Editing a minibinder against an LLM class flavin-dependent oxidoreductase

Our target is an LLM class flavin-dependent oxidoreductase from Pseudomonadota.

Here is the target sequence: MTRPFRLGVLTRVYAPDASPRVLHDTLALIDTAEALGFDSAWVAQHHFGSETGRLPSPLVLLAAAARRTRRIALGTGVIVLPLESVLRVAEDAAVLDALADGRLQLGVGAGFEPDVFAAFGRARARGAAGRRARVVAARA

And here is the starting binder: MKVYVTKVDGVPTVIAEIDPSDPDVEEALRDAQDRVDRARRKSEKFRELVENYGDGAVFELDPDGTLVLLDDDDN

The two are predicted to dock like this:
């Protein structure tokens, strides 16, 4: 029996006009991905008007997504952990995972580079002080 | 289309990047599904690729299901 790979969607929550409507559009994107059978949806973290992305508070947005969805896993790709209090992230993630009925996939990065999938993978070869991101299932 | 190939809790996962401002988000999502499905059908090597690059490698996924590795570690 062949096991299918999981399919997810990631958004950097970016709109060229910097309109806050992009937050609503992101929630709608996640709703649509669930309806189409995607396994997971991921939002990135960016700060200070980044042209890479616009969402400084991924857990806040995902809490809203949790109220609108039932099956899709909700993930951070990734929280930039050096910018955060680890205790506060753990507490917020626990509350979010409870609201999401165990669907939270907490991705965290240990470097200063907001490169989404460097945080899921190995440390960058040239900046090895940053550490590989770990995606941990949040606990119910 | 940019995709990320990684393992989430040990499970091979392909993650497609989609802009929420796309005028037709549903079509973009369906297109991602089709491209990934084509990539799986074209090569048993897709599974081997995920195992070899399962730490967040980034690929361009063409409409015909071809994966081309992007070297985003050049910074």
């Amino acid at each position: 029996m062949t096991r299918p790979f999981r399919l997810g969607v990631l958004t950097r929550v970016y709109a060229p006009d910097a309109s806050p409507r992009v937050l609503h559009d992101t929630l709608a994107l996640i709703d649509t991905a669930e309806a189409l059978g995607f396994d997971s949806a991921w939002v990135a973290q960016h700060h200070f008007g980044s042209e890479t992305g616009r969402l400084p508070s991924p857990l806040v947005l995902l809490a809203a997504a949790a109220r609108r969805t039932r099956r899709i896993a909700l993930g951070t790709g990734v929280i930039v952990l050096p910018l955060e209090s680890v205790l506060r992230v753990a507490e917020d993630a626990a509350v979010l995972d409870a609201l999401a009925d165990g669907r939270l996939q907490l991705g965290v990065g240990a470097g200063f580079e907001p490169d989404v999938f460097a945080a899921f993978g190995r440390a960058r070869a040239r900046g090895a002080a940053g550490r590989r991101a770990r995606v941990v299932a949040a606990r119910a | 289309m940019k995709v990320y190939v990684t393992k989430v809790d040990g499970v091979p996962t392909v993650i497609a990047e989609i802009d929420p401002s796309d005028p037709d988000v549903e079509e973009a999502l369906r297109d991602a599904q089709d491209r990934v499905d084509r990539a799986r059908r074209k090569s048993e090597k897709f599974r081997e690729l995920v195992e070899n690059y399962g730490d967040g490698a980034v690929f361009e996924l063409d409409p015909d299901g071809t994966l081309v590795l992007l070297d985003d570690d050049d910074n």

Every structure and every effect on binding that follows is computed, and none has been measured.

We begin with Glu17Val/Leu29Tyr. If you make these edits in the binder, predicted binding goes down. Glu17, on the binder's second strand, forms a salt bridge with target Arg12, which valine cannot do. On the binder's first helix, Leu29 rests against target Val9, Thr32, Ala33, Leu36 and Phe38. Tyrosine keeps those neighbors and adds hydrogen bonds to target Thr11 and the backbone of the target's own Leu29, but the binder shifts. Either the lost charge or the added bulk could be responsible. We keep the starting design.

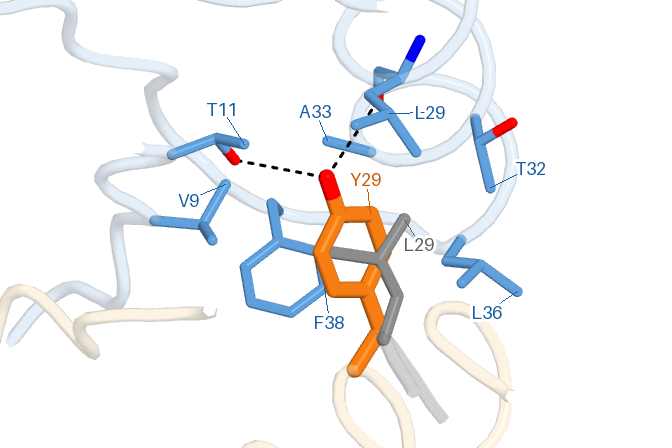
Leu29Tyr near target Val9, Thr11, Leu36 and Phe38, with the old side chain gray, the new one orange and target residues blue. Here and below, any dashes link polar atoms that lie close in one sampled model; the discussion ignores those that don't recur across predictions.

Following Val25Ile in round two, predicted binding is essentially unaltered. This residue on the binder's first helix touches target Leu29, and isoleucine's extra carbon also reaches target Thr32. That small addition seems to buy little, so valine stays.

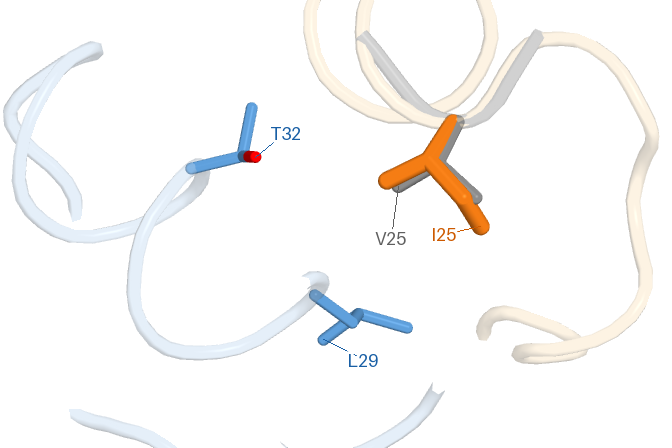
Val25Ile beside target Leu29 and Thr32.

Round three is Leu67Ile/Asn75Ile, and the predicted direction for binding is upward. Position 67, on the binder's fourth strand, has no lasting contact with the target before or after. At the binder's tail, Asn75 has none either, while isoleucine just grazes target Arg12. Elsewhere, binder Val8 gains target Gln105. These modest changes don't really explain the result, and we can't credit either edit alone. Both go into the best design so far.

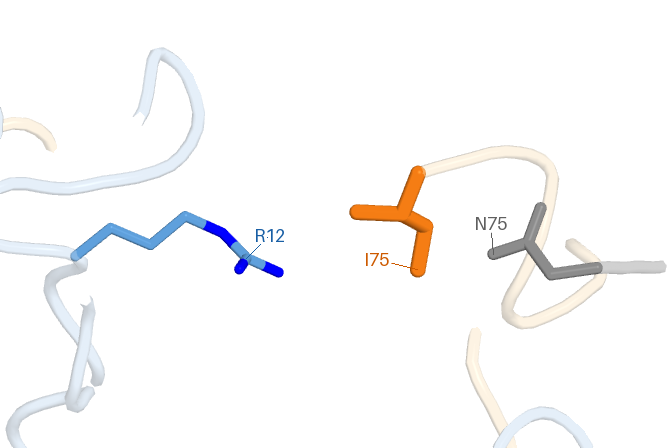
Asn75Ile near target Arg12, with the old binder overlaid on the new pose.

In the Ile15Thr/Phe46Ile variant, the modelled bond with the target is far weaker than in the best design so far. Ile15, on the binder's second strand, lies across target Gly8, Val9, Leu10 and Trp42. The smaller, more polar threonine no longer reaches the tryptophan. On the binder's second helix, position 46 touches target Phe5 with either side chain. Poorer hydrophobic cover of these aromatic rings is a plausible cause, though we can't separate the edits. We drop both.

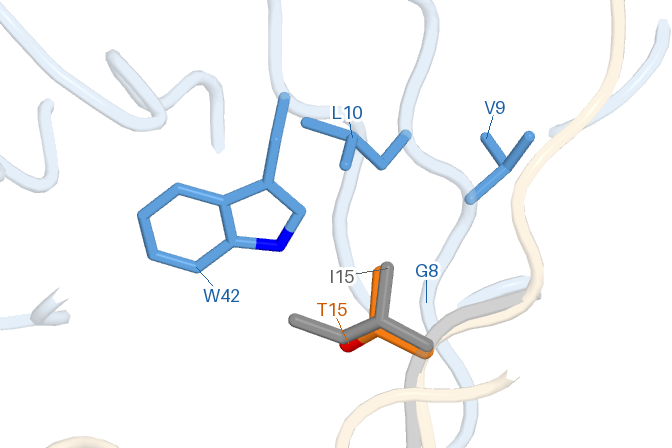
Ile15Thr against target Gly8, Val9, Leu10 and Trp42.

If you make Val25Tyr/Ile75His, as round five does, predicted binding falls sharply. The binder's first helix loses the contact between position 25 and target Leu29, its tail loses the light touch on target Arg12, and the whole binder sits differently. Perhaps tyrosine is too large for a spot that accepts valine and isoleucine, but the more polar tail could also matter. Neither edit is kept.

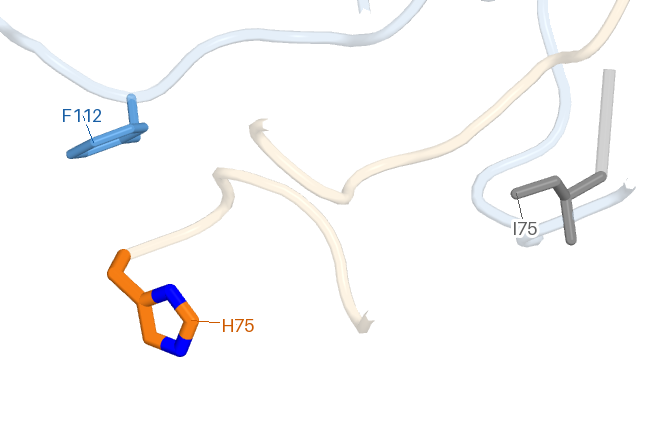
Ile75His with target Phe112, the old binder superimposed on the new pose.

Following Val14Ala/Phe46Glu, predicted binding is reduced. Val14, on the binder's second strand, makes backbone hydrogen bonds to target Arg6 and Gly8 while its side chain meets target Phe5 and Leu7. Alanine keeps only the hydrogen bonds. Glutamate at binder position 46 also lets go of target Phe5, and the binder shifts. Both edits take nonpolar surface away from the same ring, which may explain the loss, and we leave them behind.

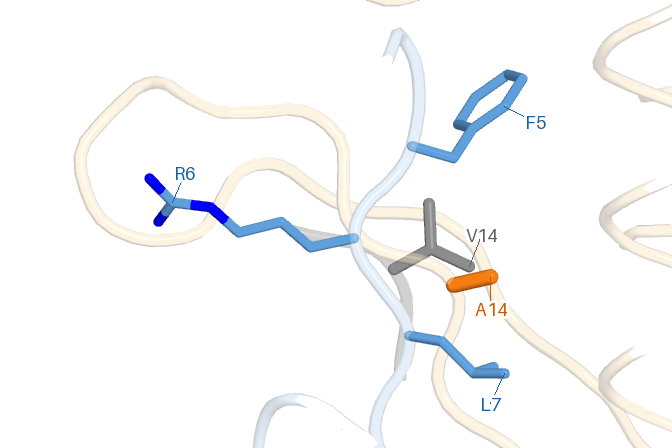
Val14Ala beside target Phe5, Arg6 and Leu7.

Round seven is Val14Phe alone, and the binding prediction points steeply downward. The backbone pairing survives, as does the contact with target Phe5, but the one with target Leu7 goes. The binder shifts, and its Asp37 loses a salt bridge to target Arg3. The likely reading is that an aromatic ring is too bulky here. Valine stays.

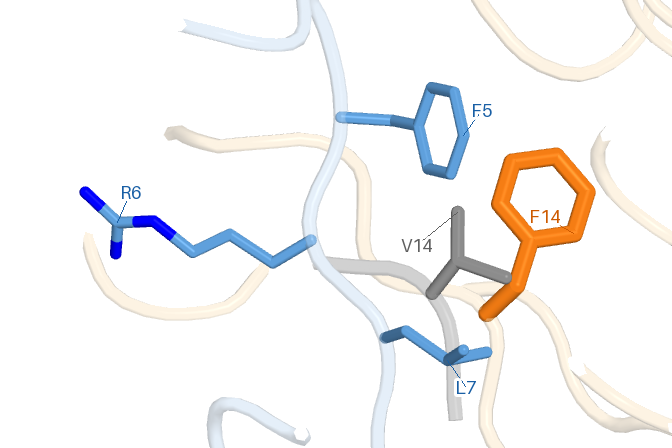
Val14Phe beside target Phe5, Arg6 and Leu7.

In the Gln33Ile variant, binding is predicted to be about as strong as in the best design so far. Gln33, on the binder's first helix, touches target Leu7 and Phe38 and hydrogen bonds to the backbone of target Leu36. Isoleucine retains only Phe38. Either the lost interactions are worth little, or new contacts, such as binder Pro12 against target Phe5, make up for them. We keep glutamine.

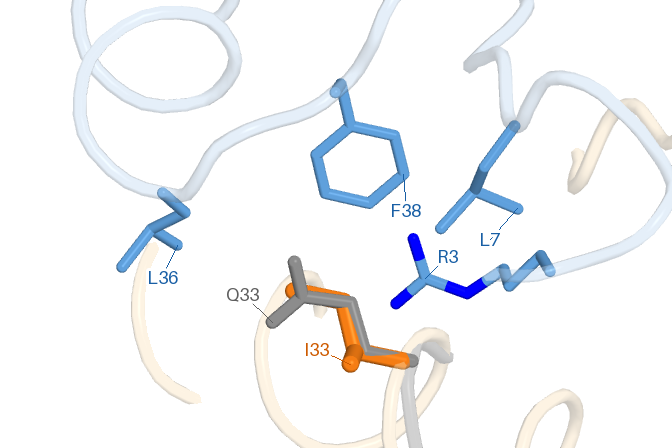
Gln33Ile with target Arg3, Leu7, Leu36 and Phe38.

If you make Val25Ile/Leu29Asn, computed binding drops a long way. Binder position 25 still touches target Leu29. But asparagine at binder position 29 holds only target Thr32 and Leu36, giving up Val9, Ala33 and Phe38, and the binder moves. Since Val25Ile alone is neutral, suspicion falls on the asparagine, a short polar amide facing a largely hydrophobic patch. We discard the pair.

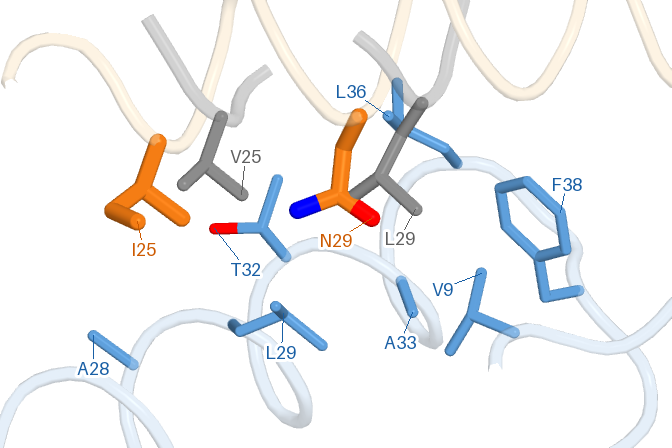
Val25Ile/Leu29Asn among target Val9, Leu29, Thr32, Ala33, Leu36 and Phe38.

Following Thr13Tyr/Asp72His in round ten, predicted binding is about the same. Thr13, on the binder's second strand, touches target Arg6. Tyrosine also spreads over target Ser40, Trp42 and Gln105, with a hydrogen bond to the glutamine. Position 72, in the binder's tail, only skims the target near Arg131 either way. So a broader contact need not raise predicted affinity, and neither edit is carried forward.

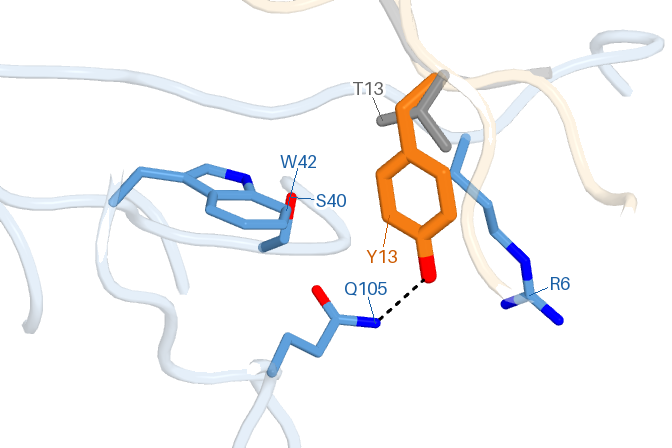
Thr13Tyr with target Arg6, Ser40, Trp42 and Gln105.

Round eleven is Val14Leu, and the predicted direction for binding is downward. Leucine preserves the backbone hydrogen bonds but touches neither target Phe5 nor Leu7. It is hydrophobic too, so this looks like a matter of shape. Valine is compact and branches right next to the backbone, which generally suits a strand. We stay with it.

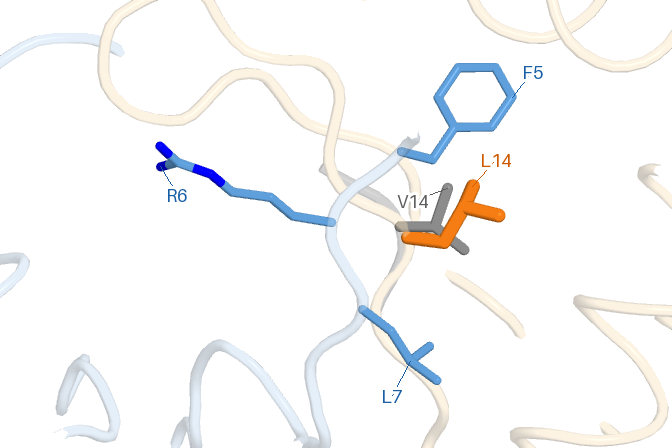
Val14Leu beside target Phe5, Arg6 and Leu7.

In the Tyr4Ile/Val14Ala variant, the modelled bond is weaker than in the best design so far. Tyr4, on the binder's first strand, lies against target Leu10 and hydrogen bonds to target Arg12. Isoleucine, with no hydroxyl, trades both for target Phe117 as the binder shifts. Binder Ala14 reaches target Phe5 this time but still misses Leu7. Either edit may contribute, and neither is kept.

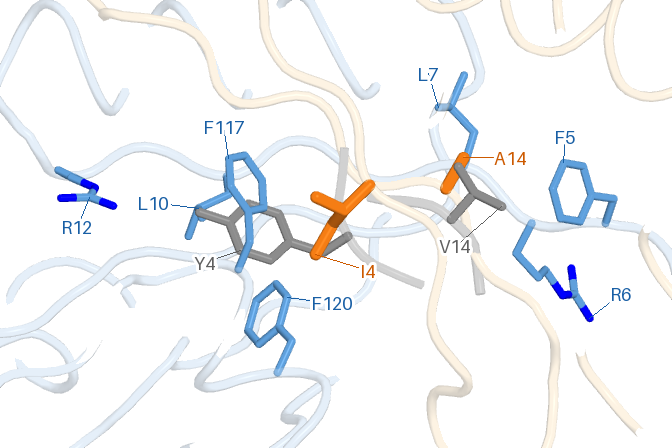
Tyr4Ile/Val14Ala with target Phe5, Leu7, Leu10, Arg12 and Phe117.

If you make Ile18Tyr/Asp37Glu, predicted binding more or less stays put. Position 18, in the loop after the binder's second strand, keeps its backbone hydrogen bond to target Leu10 and its contact with target Leu29, while its packing moves from target Val9 to Thr11. On the binder's first helix, glutamate only brushes target Arg3, where aspartate makes a salt bridge. The effects may be small or may cancel, and we take neither edit.

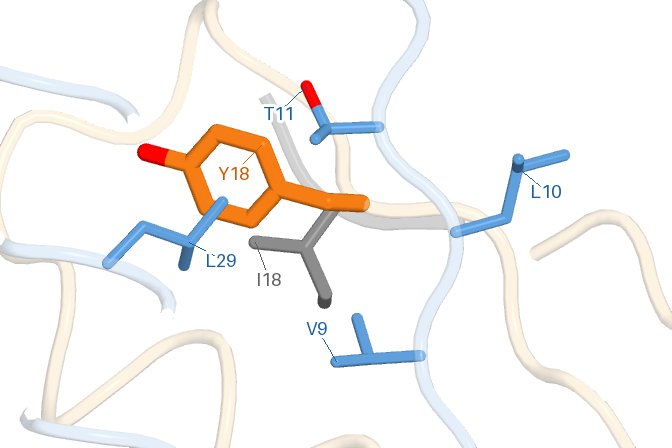
Ile18Tyr with target Val9, Leu10, Thr11 and Leu29.

Following Thr13Val/Asp72Pro, expected binding is practically unchanged. Valine is close to threonine in shape and leans on target Arg6 just as it does, suggesting that the hydroxyl is dispensable. In the binder's tail, proline gives up only faint contacts with target Ala129, Gly130 and Arg131. The best design so far stands.

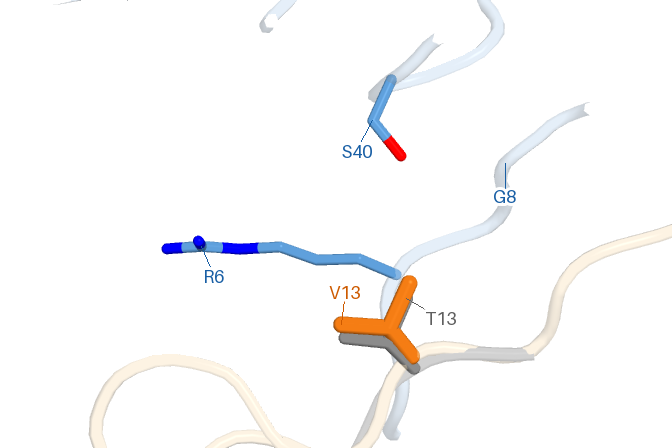
Thr13Val near target Arg6, Gly8 and Ser40.

Round fifteen is Thr6Arg, and the binding prediction points upward. Thr6, on the binder's first strand, makes no lasting contact, whereas the long arginine reaches target Arg134 and lies against it. That brings two positive charges together, which you might expect to hurt. But arginines can stack, and the packing may outweigh the repulsion. The gain could also be indirect, since binder Glu51 now meets target Pro4 and binder Ile75 settles against target Arg12. We carry this edit forward.

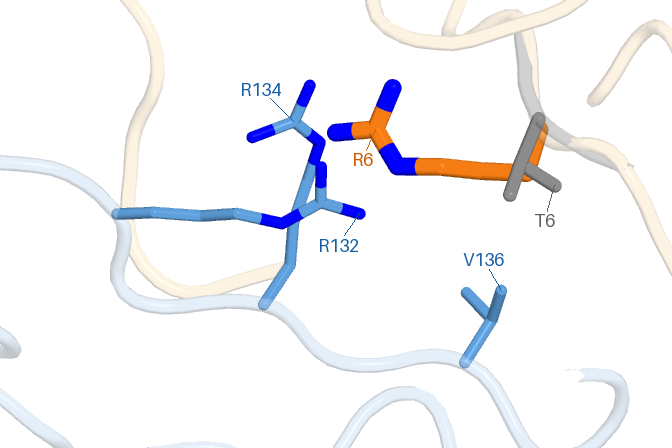
Thr6Arg near target Arg132, Arg134 and Val136.

In the Pro20Asn/Arg30Leu variant, predicted binding roughly matches the best design so far. Pro20, in a binder loop, rests on target Thr11, Asp25 and Thr26. Asparagine instead hydrogen bonds to target Thr11 and the backbone of target Val13 and Tyr14. On the binder's first helix, position 30 touches target Leu36 either way. The new hydrogen bonds may only repay the lost packing and the cost of shedding water. We keep neither edit.

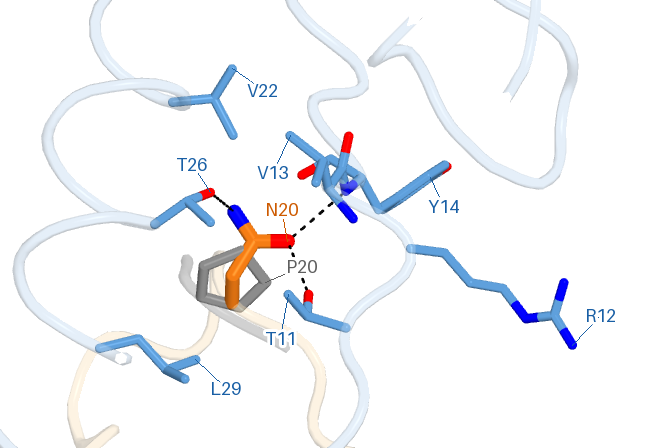
Pro20Asn with target Thr11, Val13, Tyr14 and Thr26.

If you make Ile75Phe, computed binding stays about level. By now Ile75, at the binder's tail, lies against target Leu10, Arg12 and Gly77. Phenylalanine keeps Leu10 and Gly77 and swaps Arg12 for Trp42. It looks like an even trade between two hydrophobic side chains, and isoleucine stays.

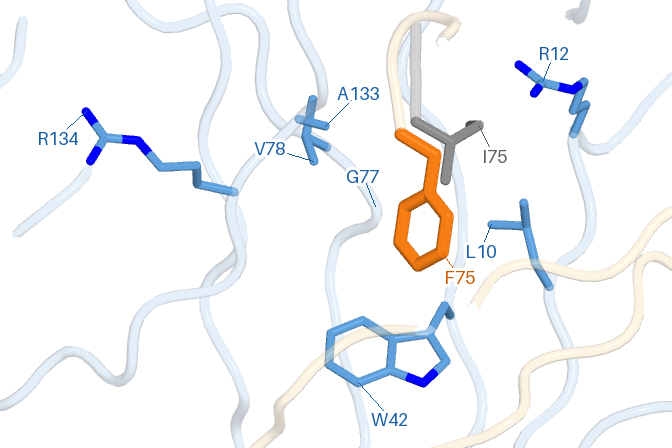
Ile75Phe among target Leu10, Arg12, Trp42 and Gly77.

Round eighteen is Asp37Lys, and predicted binding shows no clear movement. Reversing this charge on the binder's first helix removes the salt bridge to target Arg3, and lysine finds no steady partner. That bridge apparently contributes little, perhaps because water competes for both charges. We leave aspartate in place.

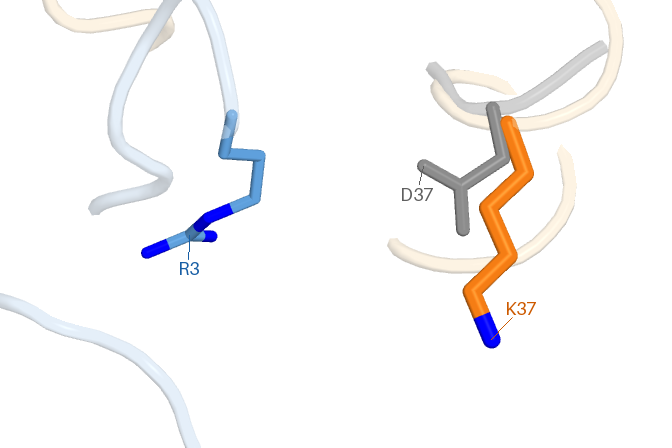
Asp37Lys with target Arg3.

The best design overall, then, carries Thr6Arg/Leu67Ile/Asn75Ile, and its predicted binding is far better than that of the start.

Here is its sequence: MKVYVRKVDGVPTVIAEIDPSDPDVEEALRDAQDRVDRARRKSEKFRELVENYGDGAVFELDPDGTIVLLDDDDI

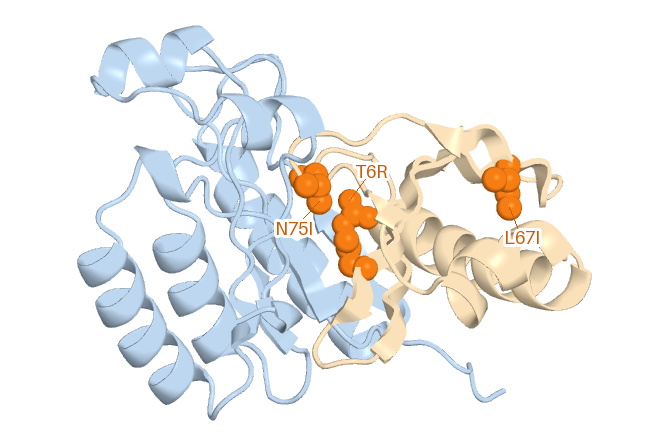
The whole final complex, with the target pale blue, the binder pale orange and the side chains from Thr6Arg/Leu67Ile/Asn75Ile as orange spheres.

So what does this target want from a binder? The predictions favor a strand, binder residues 12 to 18, whose backbone pairs with target Arg6, Gly8 and Leu10, surrounded by closely fitting hydrophobic side chains. The clearest preference is for valine at binder position 14, facing target Phe5 and Leu7. Paired edits also support binder Leu29 against the patch around target Ala33 and Phe38 and, less certainly, binder Ile15 against target Trp42, a nonpolar residue at binder position 46, and valine or isoleucine at 25. Binder Tyr4 and Glu17, polar partners of target Arg12, seem worth keeping, though neither is tested alone.

Beyond that core, the predictions favor arginine at binder position 6, reaching target Arg134, and a hydrophobic residue at binder position 75, whose gain comes together with Leu67Ile. Binder positions 13, 20, 30, 33, 37 and 72 tolerate the changes tried, as does the side chain at 18. The predictions argue against enlarging binder position 14 and, with the caution due to paired edits, against shrinking it, putting tyrosine at 25 or 29, or placing polar residues at 15, 29 or 46. They favor preserving that hydrophobic fit over simply adding hydrogen bonds.